A nanobody against PTS lactose transporter subunit IIB

The target is PTS lactose transporter subunit IIB from Acidimicrobiia, possibly a single domain of it: MKLIVFACEAGMGSSLMGANQLKKMVKKAKLDCTVIHAPVSQIPDNADVIVTHQSLASTAKAKLPSAAIVPFMMFFGDPAVKGVVDKLKNGQAIESQV

Our starting nanobody, numbered sequentially along the chain, is: QVQLVESGGGLVQAEGSLRLSCLVSGDVSLDDLLGWYRQAPGKQREFVARIIGDDRIEYADSVRGRFTISKDNSKKTLYLQMGSLQPEDTAVYYCRLLFFRDYWGQGTQVTVSS

The two are predicted to dock like this:
Amino acid sequence: MKLIVFACEAGMGSSLMGANQLKKMVKKAKLDCTVIHAPVSQIPDNADVIVTHQSLASTAKAKLPSAAIVPFMMFFGDPAVKGVVDKLKNGQAIESQV
Amino acid sequence: QVQLVESGGGLVQAEGSLRLSCLVSGDVSLDDLLGWYRQAPGKQREFVARIIGDDRIEYADSVRGRFTISKDNSKKTLYLQMGSLQPEDTAVYYCRLLFFRDYWGQGTQVTVSS
Repeated sequence: MKLIVFACEAGMGSSLMGANQLKKMVKKAKLDCTVIHAPVSQIPDNADVIVTHQSLASTAKAKLPSAAIVPFMMFFGDPAVKGVVDKLKNGQAIESQV
Repeated sequence: QVQLVESGGGLVQAEGSLRLSCLVSGDVSLDDLLGWYRQAPGKQREFVARIIGDDRIEYADSVRGRFTISKDNSKKTLYLQMGSLQPEDTAVYYCRLLFFRDYWGQGTQVTVSS
């Protein structure tokens, strides 16, 4: 069971929409994984995948080097986010892109 | 504007039980990370238990099997059921919510007499 973290800057409300979209996609696909939203500075140490804006990707990697970092550019509709869901649906490994 | 208020602490004899509650107020949801931490006198604050999402539950080794964390989303309340209490469990217990920011309660004292 994967722990997926949609990571943001503390207090960034616009990232909540992106996080909720990812949660909805995972639920619709009936995937056995947990999705949470968290500030990048507070990512749980057992996160498997961190989905975050490209501006935060190096910070997320430094915070938790063991996690797969998947950057996006758009908070809504970014194909990188769908790519995570598709790989999980297919049982494929999610490789860090940083 | 977000407040976490712990309650249910007190004095209890060894092998006794207590149930802690943490009422969350403000414009937040309980969908991300909720937890209990504790700090004994002269020690650093330590992890006790957490819920990640709705169903991912984790415990510190020292409390596994004795404590049970739960939440009620409709009441915006986090709980810690503490059983088989020992003097080593004596501490101030803190509620934590991670949502946009890291929020903490003011704590509730639990004292376990031998």

Every structure and binding outcome here is computed, and nothing has been measured.

We begin with G53R, which, according to the prediction, makes the binder far worse at holding the target. Gly53, in the binder's CDR2, only grazes the target's Thr34 and Ile36, and with arginine there is no reliable placement of the binder. A long, charged side chain may not fit so near that strand.

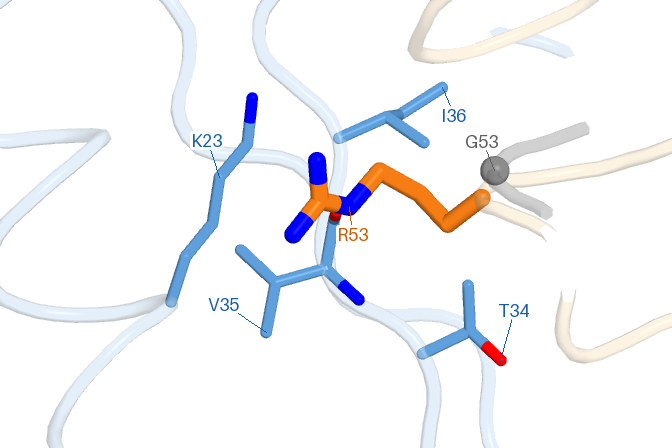
G53R near target Thr34 and Ile36, with the old side chain gray, the new one orange and target residues blue. Each close-up shows one of several predicted models, with close polar atoms joined by dashes; some don't hold up in repeat predictions, and the text doesn't count them.

Following E58N/L98F, the complex shows greatly impaired predicted binding. Glu58 in CDR2 normally hydrogen-bonds to target Asn46, while Leu98 in CDR3 rests against target Ala38, Pro39 and Gln42. The shorter asparagine might fall short, or the ring might crowd its neighbors, but we cannot separate the two.

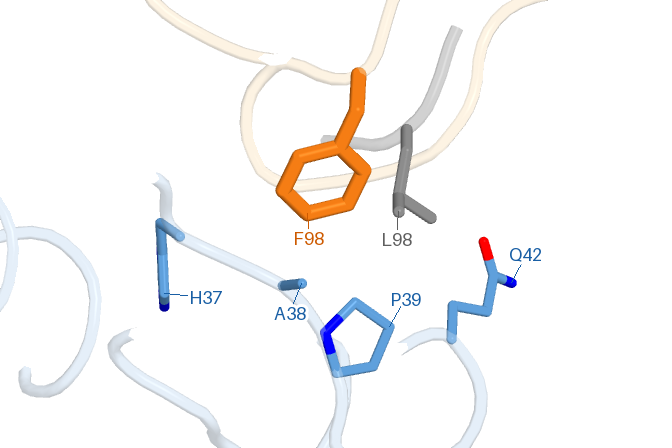
L98F beside target Ala38, Pro39 and Gln42.

With D31Y/F100W included, we expect the binder to fall far behind the best design so far, still our starting sequence. Asp31 in CDR1 hardly reaches the target. Phe100 in CDR3, however, lies against target Gly11, Gly13, Leu16 and His37, with a backbone hydrogen bond to Gly11. Both replacements add bulk, and either could be responsible.

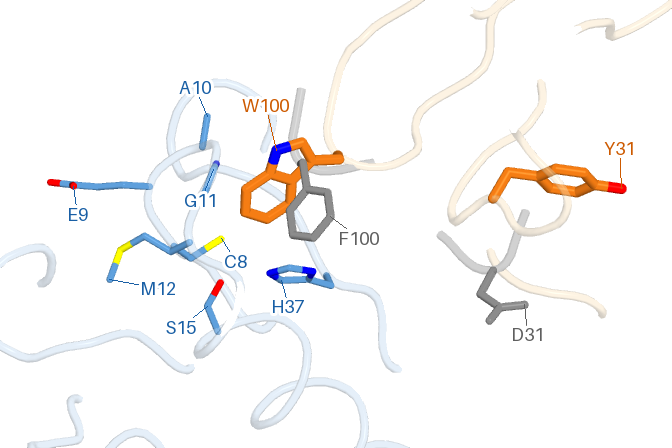
D31Y/F100W with target Gly11, Met12 and His37.

Now compare R96K with the best design so far: predicted binding is much weaker. The binder's Arg96 donates a hydrogen bond to target Gln42. Lysine keeps the charge, so arginine's reach and broad guanidinium group are probably what matter.

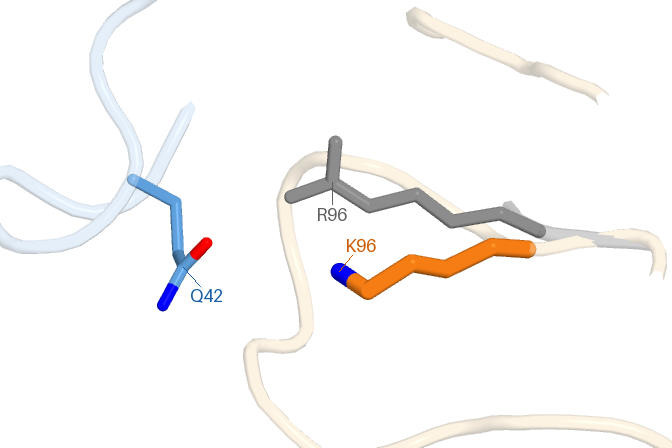
R96K and target Gln42, with the variant laid onto the earlier pose.

The prediction for G53W/R96Y is a far poorer hold on the target. This step disturbs both the close approach of Gly53 and the bond from Arg96 to target Gln42. Each position has already suffered from a single replacement, so both may contribute.

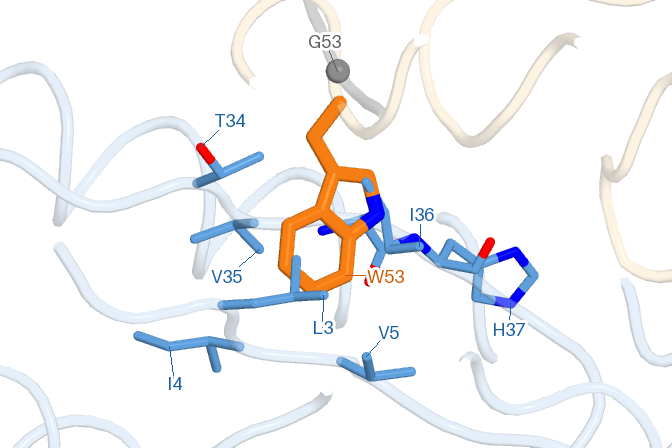
G53W near target Thr34 and Ile36, overlaid on the earlier pose.

After R50I, modelled binding drops sharply. Arg50 in CDR2 only brushes target Pro44, Asp45 and Asn46, so its contacts hardly explain this. Perhaps that polar, acidic loop favors a positive neighbor over a hydrophobic one.

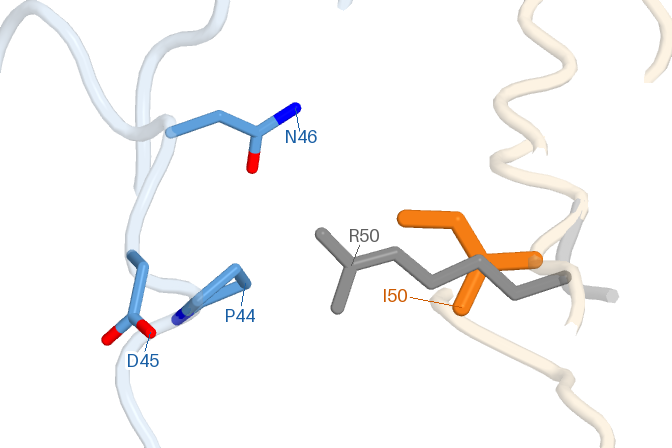
R50I facing target Pro44, Asp45 and Asn46.

With V28I/L34A in place, the binder is expected to outbind the best design so far. Neither CDR1 position makes steady contact with the target, before or after. Elsewhere, Phe99 loses its packing against target Leu16, and Phe100 its backbone bond to Gly11. The contacts do not explain the gain, which may come from how the loops settle. We carry both replacements forward.

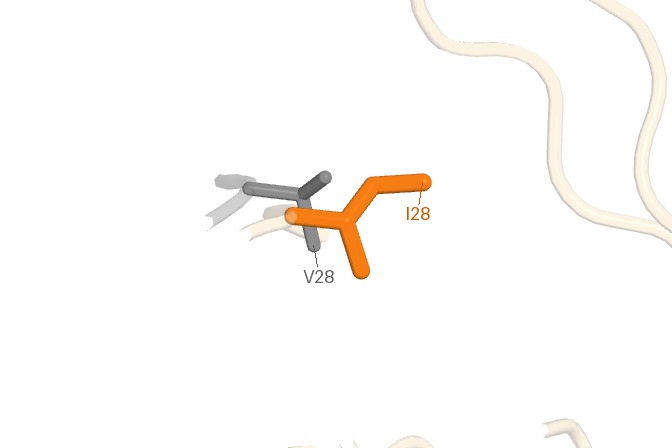
V28I, with no target residue close enough to draw.

Set E58G/D102Y against this new best, and computed binding is far weaker. Glycine removes the side chain that bonds to target Asn46, while tyrosine puts a large ring where the binder's Asp102 nestles against target Gln42. Either change could unseat the binder.

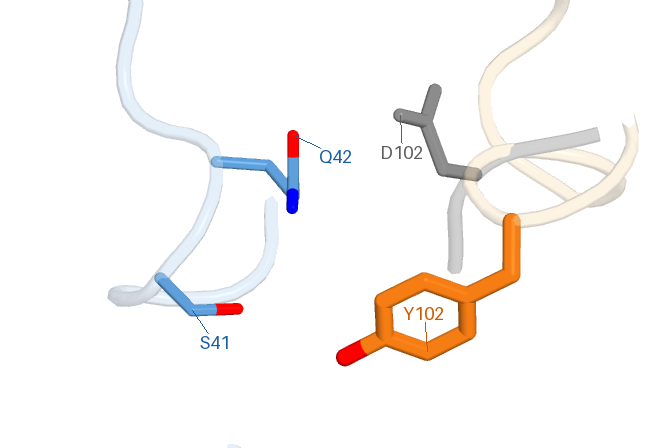
D102Y by target Ser41 and Gln42, superimposed on the earlier pose.

According to the prediction, R50N/R56W greatly loosens the binder's grip. In the best design so far, Arg50 forms a salt bridge with target Asp45, and Arg56, also in CDR2, bonds to the backbone of target Met1 and leans on Thr34. Both positive charges go at once, and no dependable pose remains.

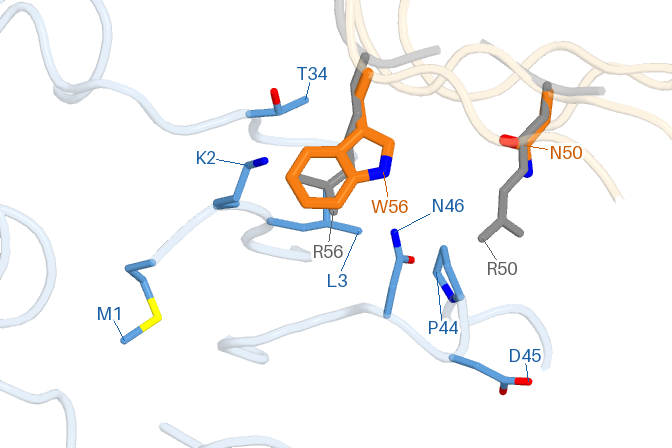
R50N/R56W with target Met1, Thr34 and Asp45.

Following R56N alone, predicted binding is again severely impaired. This isolates the binder's Arg56. Asparagine can donate hydrogen bonds too, but is probably too short to lie along target Thr34 and reach the Met1 backbone.

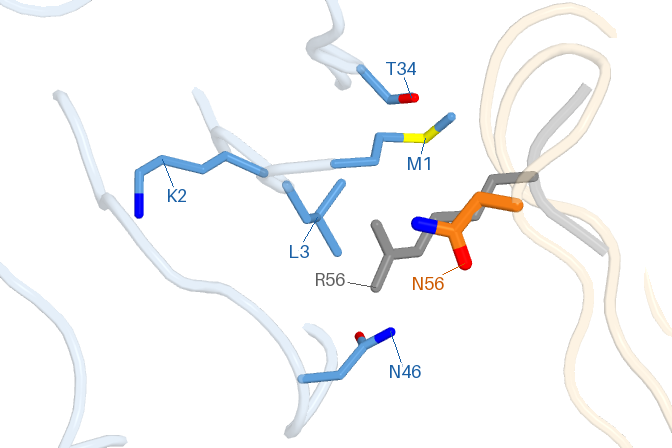
R56N near target Met1 and Thr34.

With F100H, the binder should track the best design so far closely in predicted binding. Phenylalanine packs against target Leu16 and His37. Histidine keeps His37, gives up Leu16, and both touches Gly11 and Met12 and hydrogen-bonds to their backbone. The exchange appears to be even, and we keep phenylalanine.

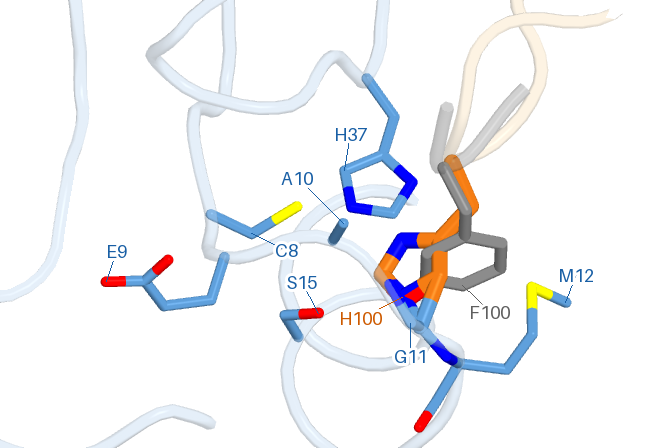
F100H beside target Gly11, Met12 and His37.

L33I, against the best design so far, is predicted to be weaker. Leu33 in CDR1 makes only glancing contact with target Pro44, yet the variant cannot be placed with confidence. Isoleucine branches next to the backbone, which might strain the loop.

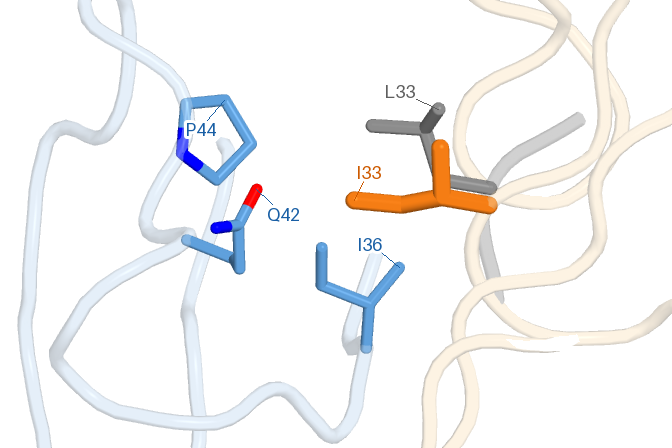
L33I near target Ile36, Gln42 and Pro44.

The model says R50K makes the binder much worse at holding the target. Lysine could in principle keep the salt bridge to target Asp45. Taken with isoleucine and asparagine, this suggests that the site needs arginine's length and shape as well as its charge.

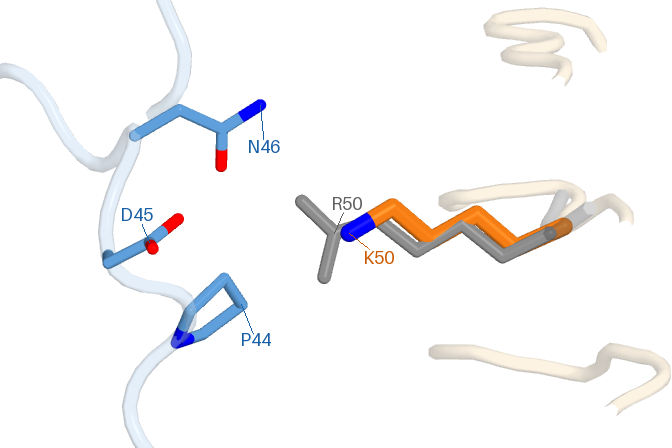
R50K facing target Asp45 and Asn46.

After I52H/R101T, the complex shows far poorer computed binding. Ile52 in CDR2 sits on a hydrophobic patch formed by target Leu3 and Ile36, whereas Arg101 in CDR3 just skims target Pro39. A polar ring on that patch is a plausible cause, although neither replacement is tested alone.

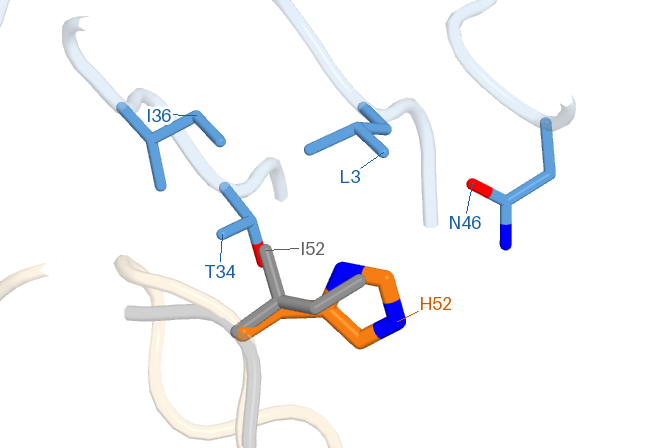
I52H by target Leu3 and Ile36, shown on the earlier pose.

With L33A, we expect binding about level with the best design so far. Alanine loses the faint touch on target Pro44, and the binder shifts. Its Ile52 moves from target Leu3 and Ile36 to Pro44, and Arg50 loses its bridge to Asp45. In return, binder Asp31 pairs with target Lys23, and binder Asp54 bonds to Thr34. Position 33 seems to take a small side chain more readily than isoleucine's branching, but we keep leucine.

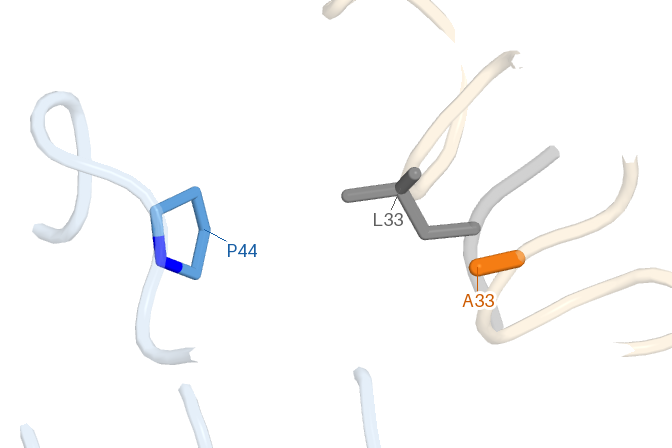
L33A near target Pro44.

F100V, compared with the best design so far, gives stronger predicted binding. Valine gives up the ring's contacts with target Leu16 and His37, settles against Gly11 and Gly13, and restores the backbone bond to Gly11. Histidine also reaches that backbone without a gain, so valine's compact shape may be what helps. We carry it forward.

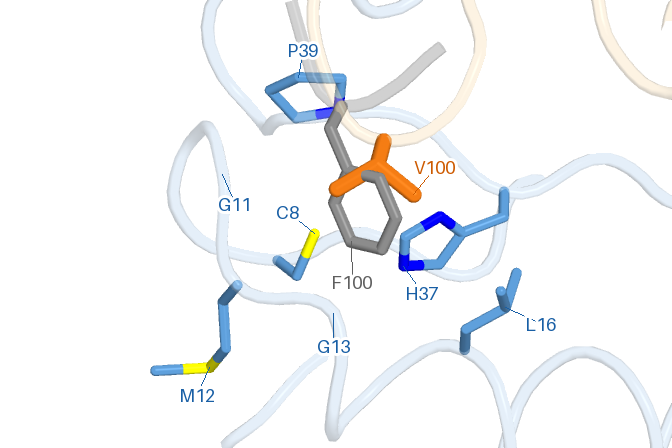
F100V with target Gly11, Gly13, Leu16 and His37.

By the prediction, D32N/G53L leaves the binder far less able to hold the target. Asp32 in CDR1 forms a salt bridge with target Lys23, packs against Ile36 and His37, and bonds to the His37 backbone. Asparagine removes its charge, but leucine also fills the space at Gly53, so we cannot blame the lost charge alone.

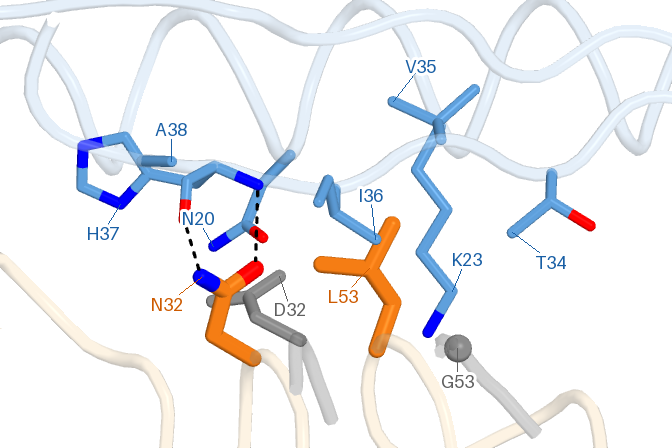
D32N/G53L with target Lys23, Thr34, Ile36 and His37.

Following L30F/F99Y, the complex shows improved predicted binding. Position 30 in CDR1 has no steady target contact with either side chain, and Tyr99 in CDR3 only grazes target Leu16, which Phe99 packs against in the preceding design. The contacts offer no explanation, and neither replacement can take sole credit. We keep both.

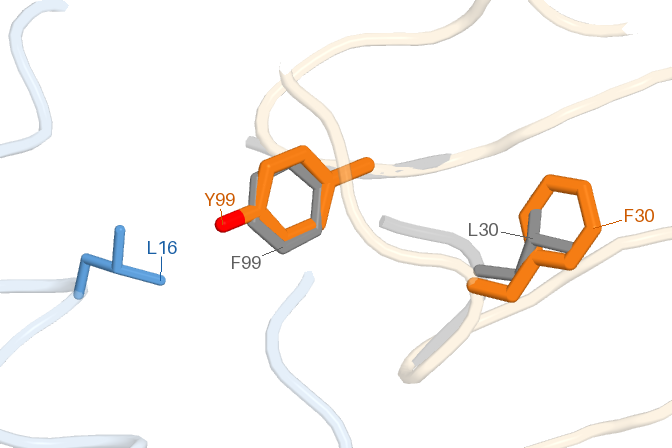
L30F/F99Y with target Leu16.

That gives us the best design overall, V28I/L30F/L34A/F99Y/F100V. It is predicted to bind far better than the start, although confidence in its interface is only moderate: QVQLVESGGGLVQAEGSLRLSCLVSGDISFDDLAGWYRQAPGKQREFVARIIGDDRIEYADSVRGRFTISKDNSKKTLYLQMGSLQPEDTAVYYCRLLYVRDYWGQGTQVTVSS

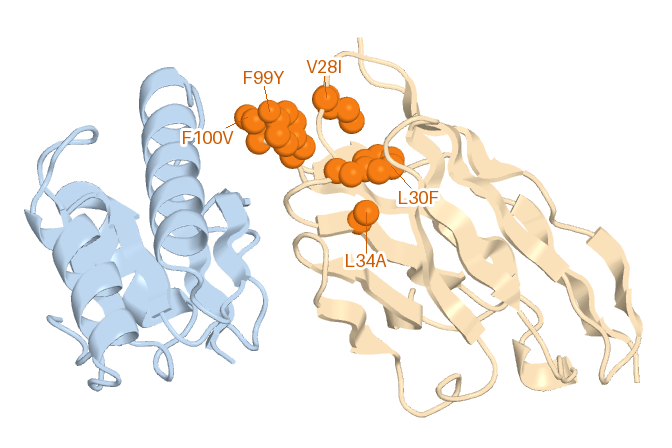
The final complex, with the target pale blue, the binder pale orange and the changed side chains as orange spheres.

So what does this target want? The predictions favor a binder with Asp32 at target Lys23 and His37, Arg50 at Asp45 and Asn46, and Glu58 also at Asn46. They favor aliphatic side chains for packing, with Ile52 on target Leu3 and Ile36 and Leu98 on Pro39, while Arg96 and Asp102 meet Gln42. The evidence is most direct for the arginines at 50, 56 and 96, each tested alone, although Arg56 is not among the main final contacts.

The predictions argue against shortening those arginines, even to lysine at 50 or 96, against bulk at Gly53, and against isoleucine at 33. The room for improvement lies around that core, in a compact valine at 100, whose contacts are no longer prominent in the final model, and in paired replacements at positions that end up scarcely touching the target.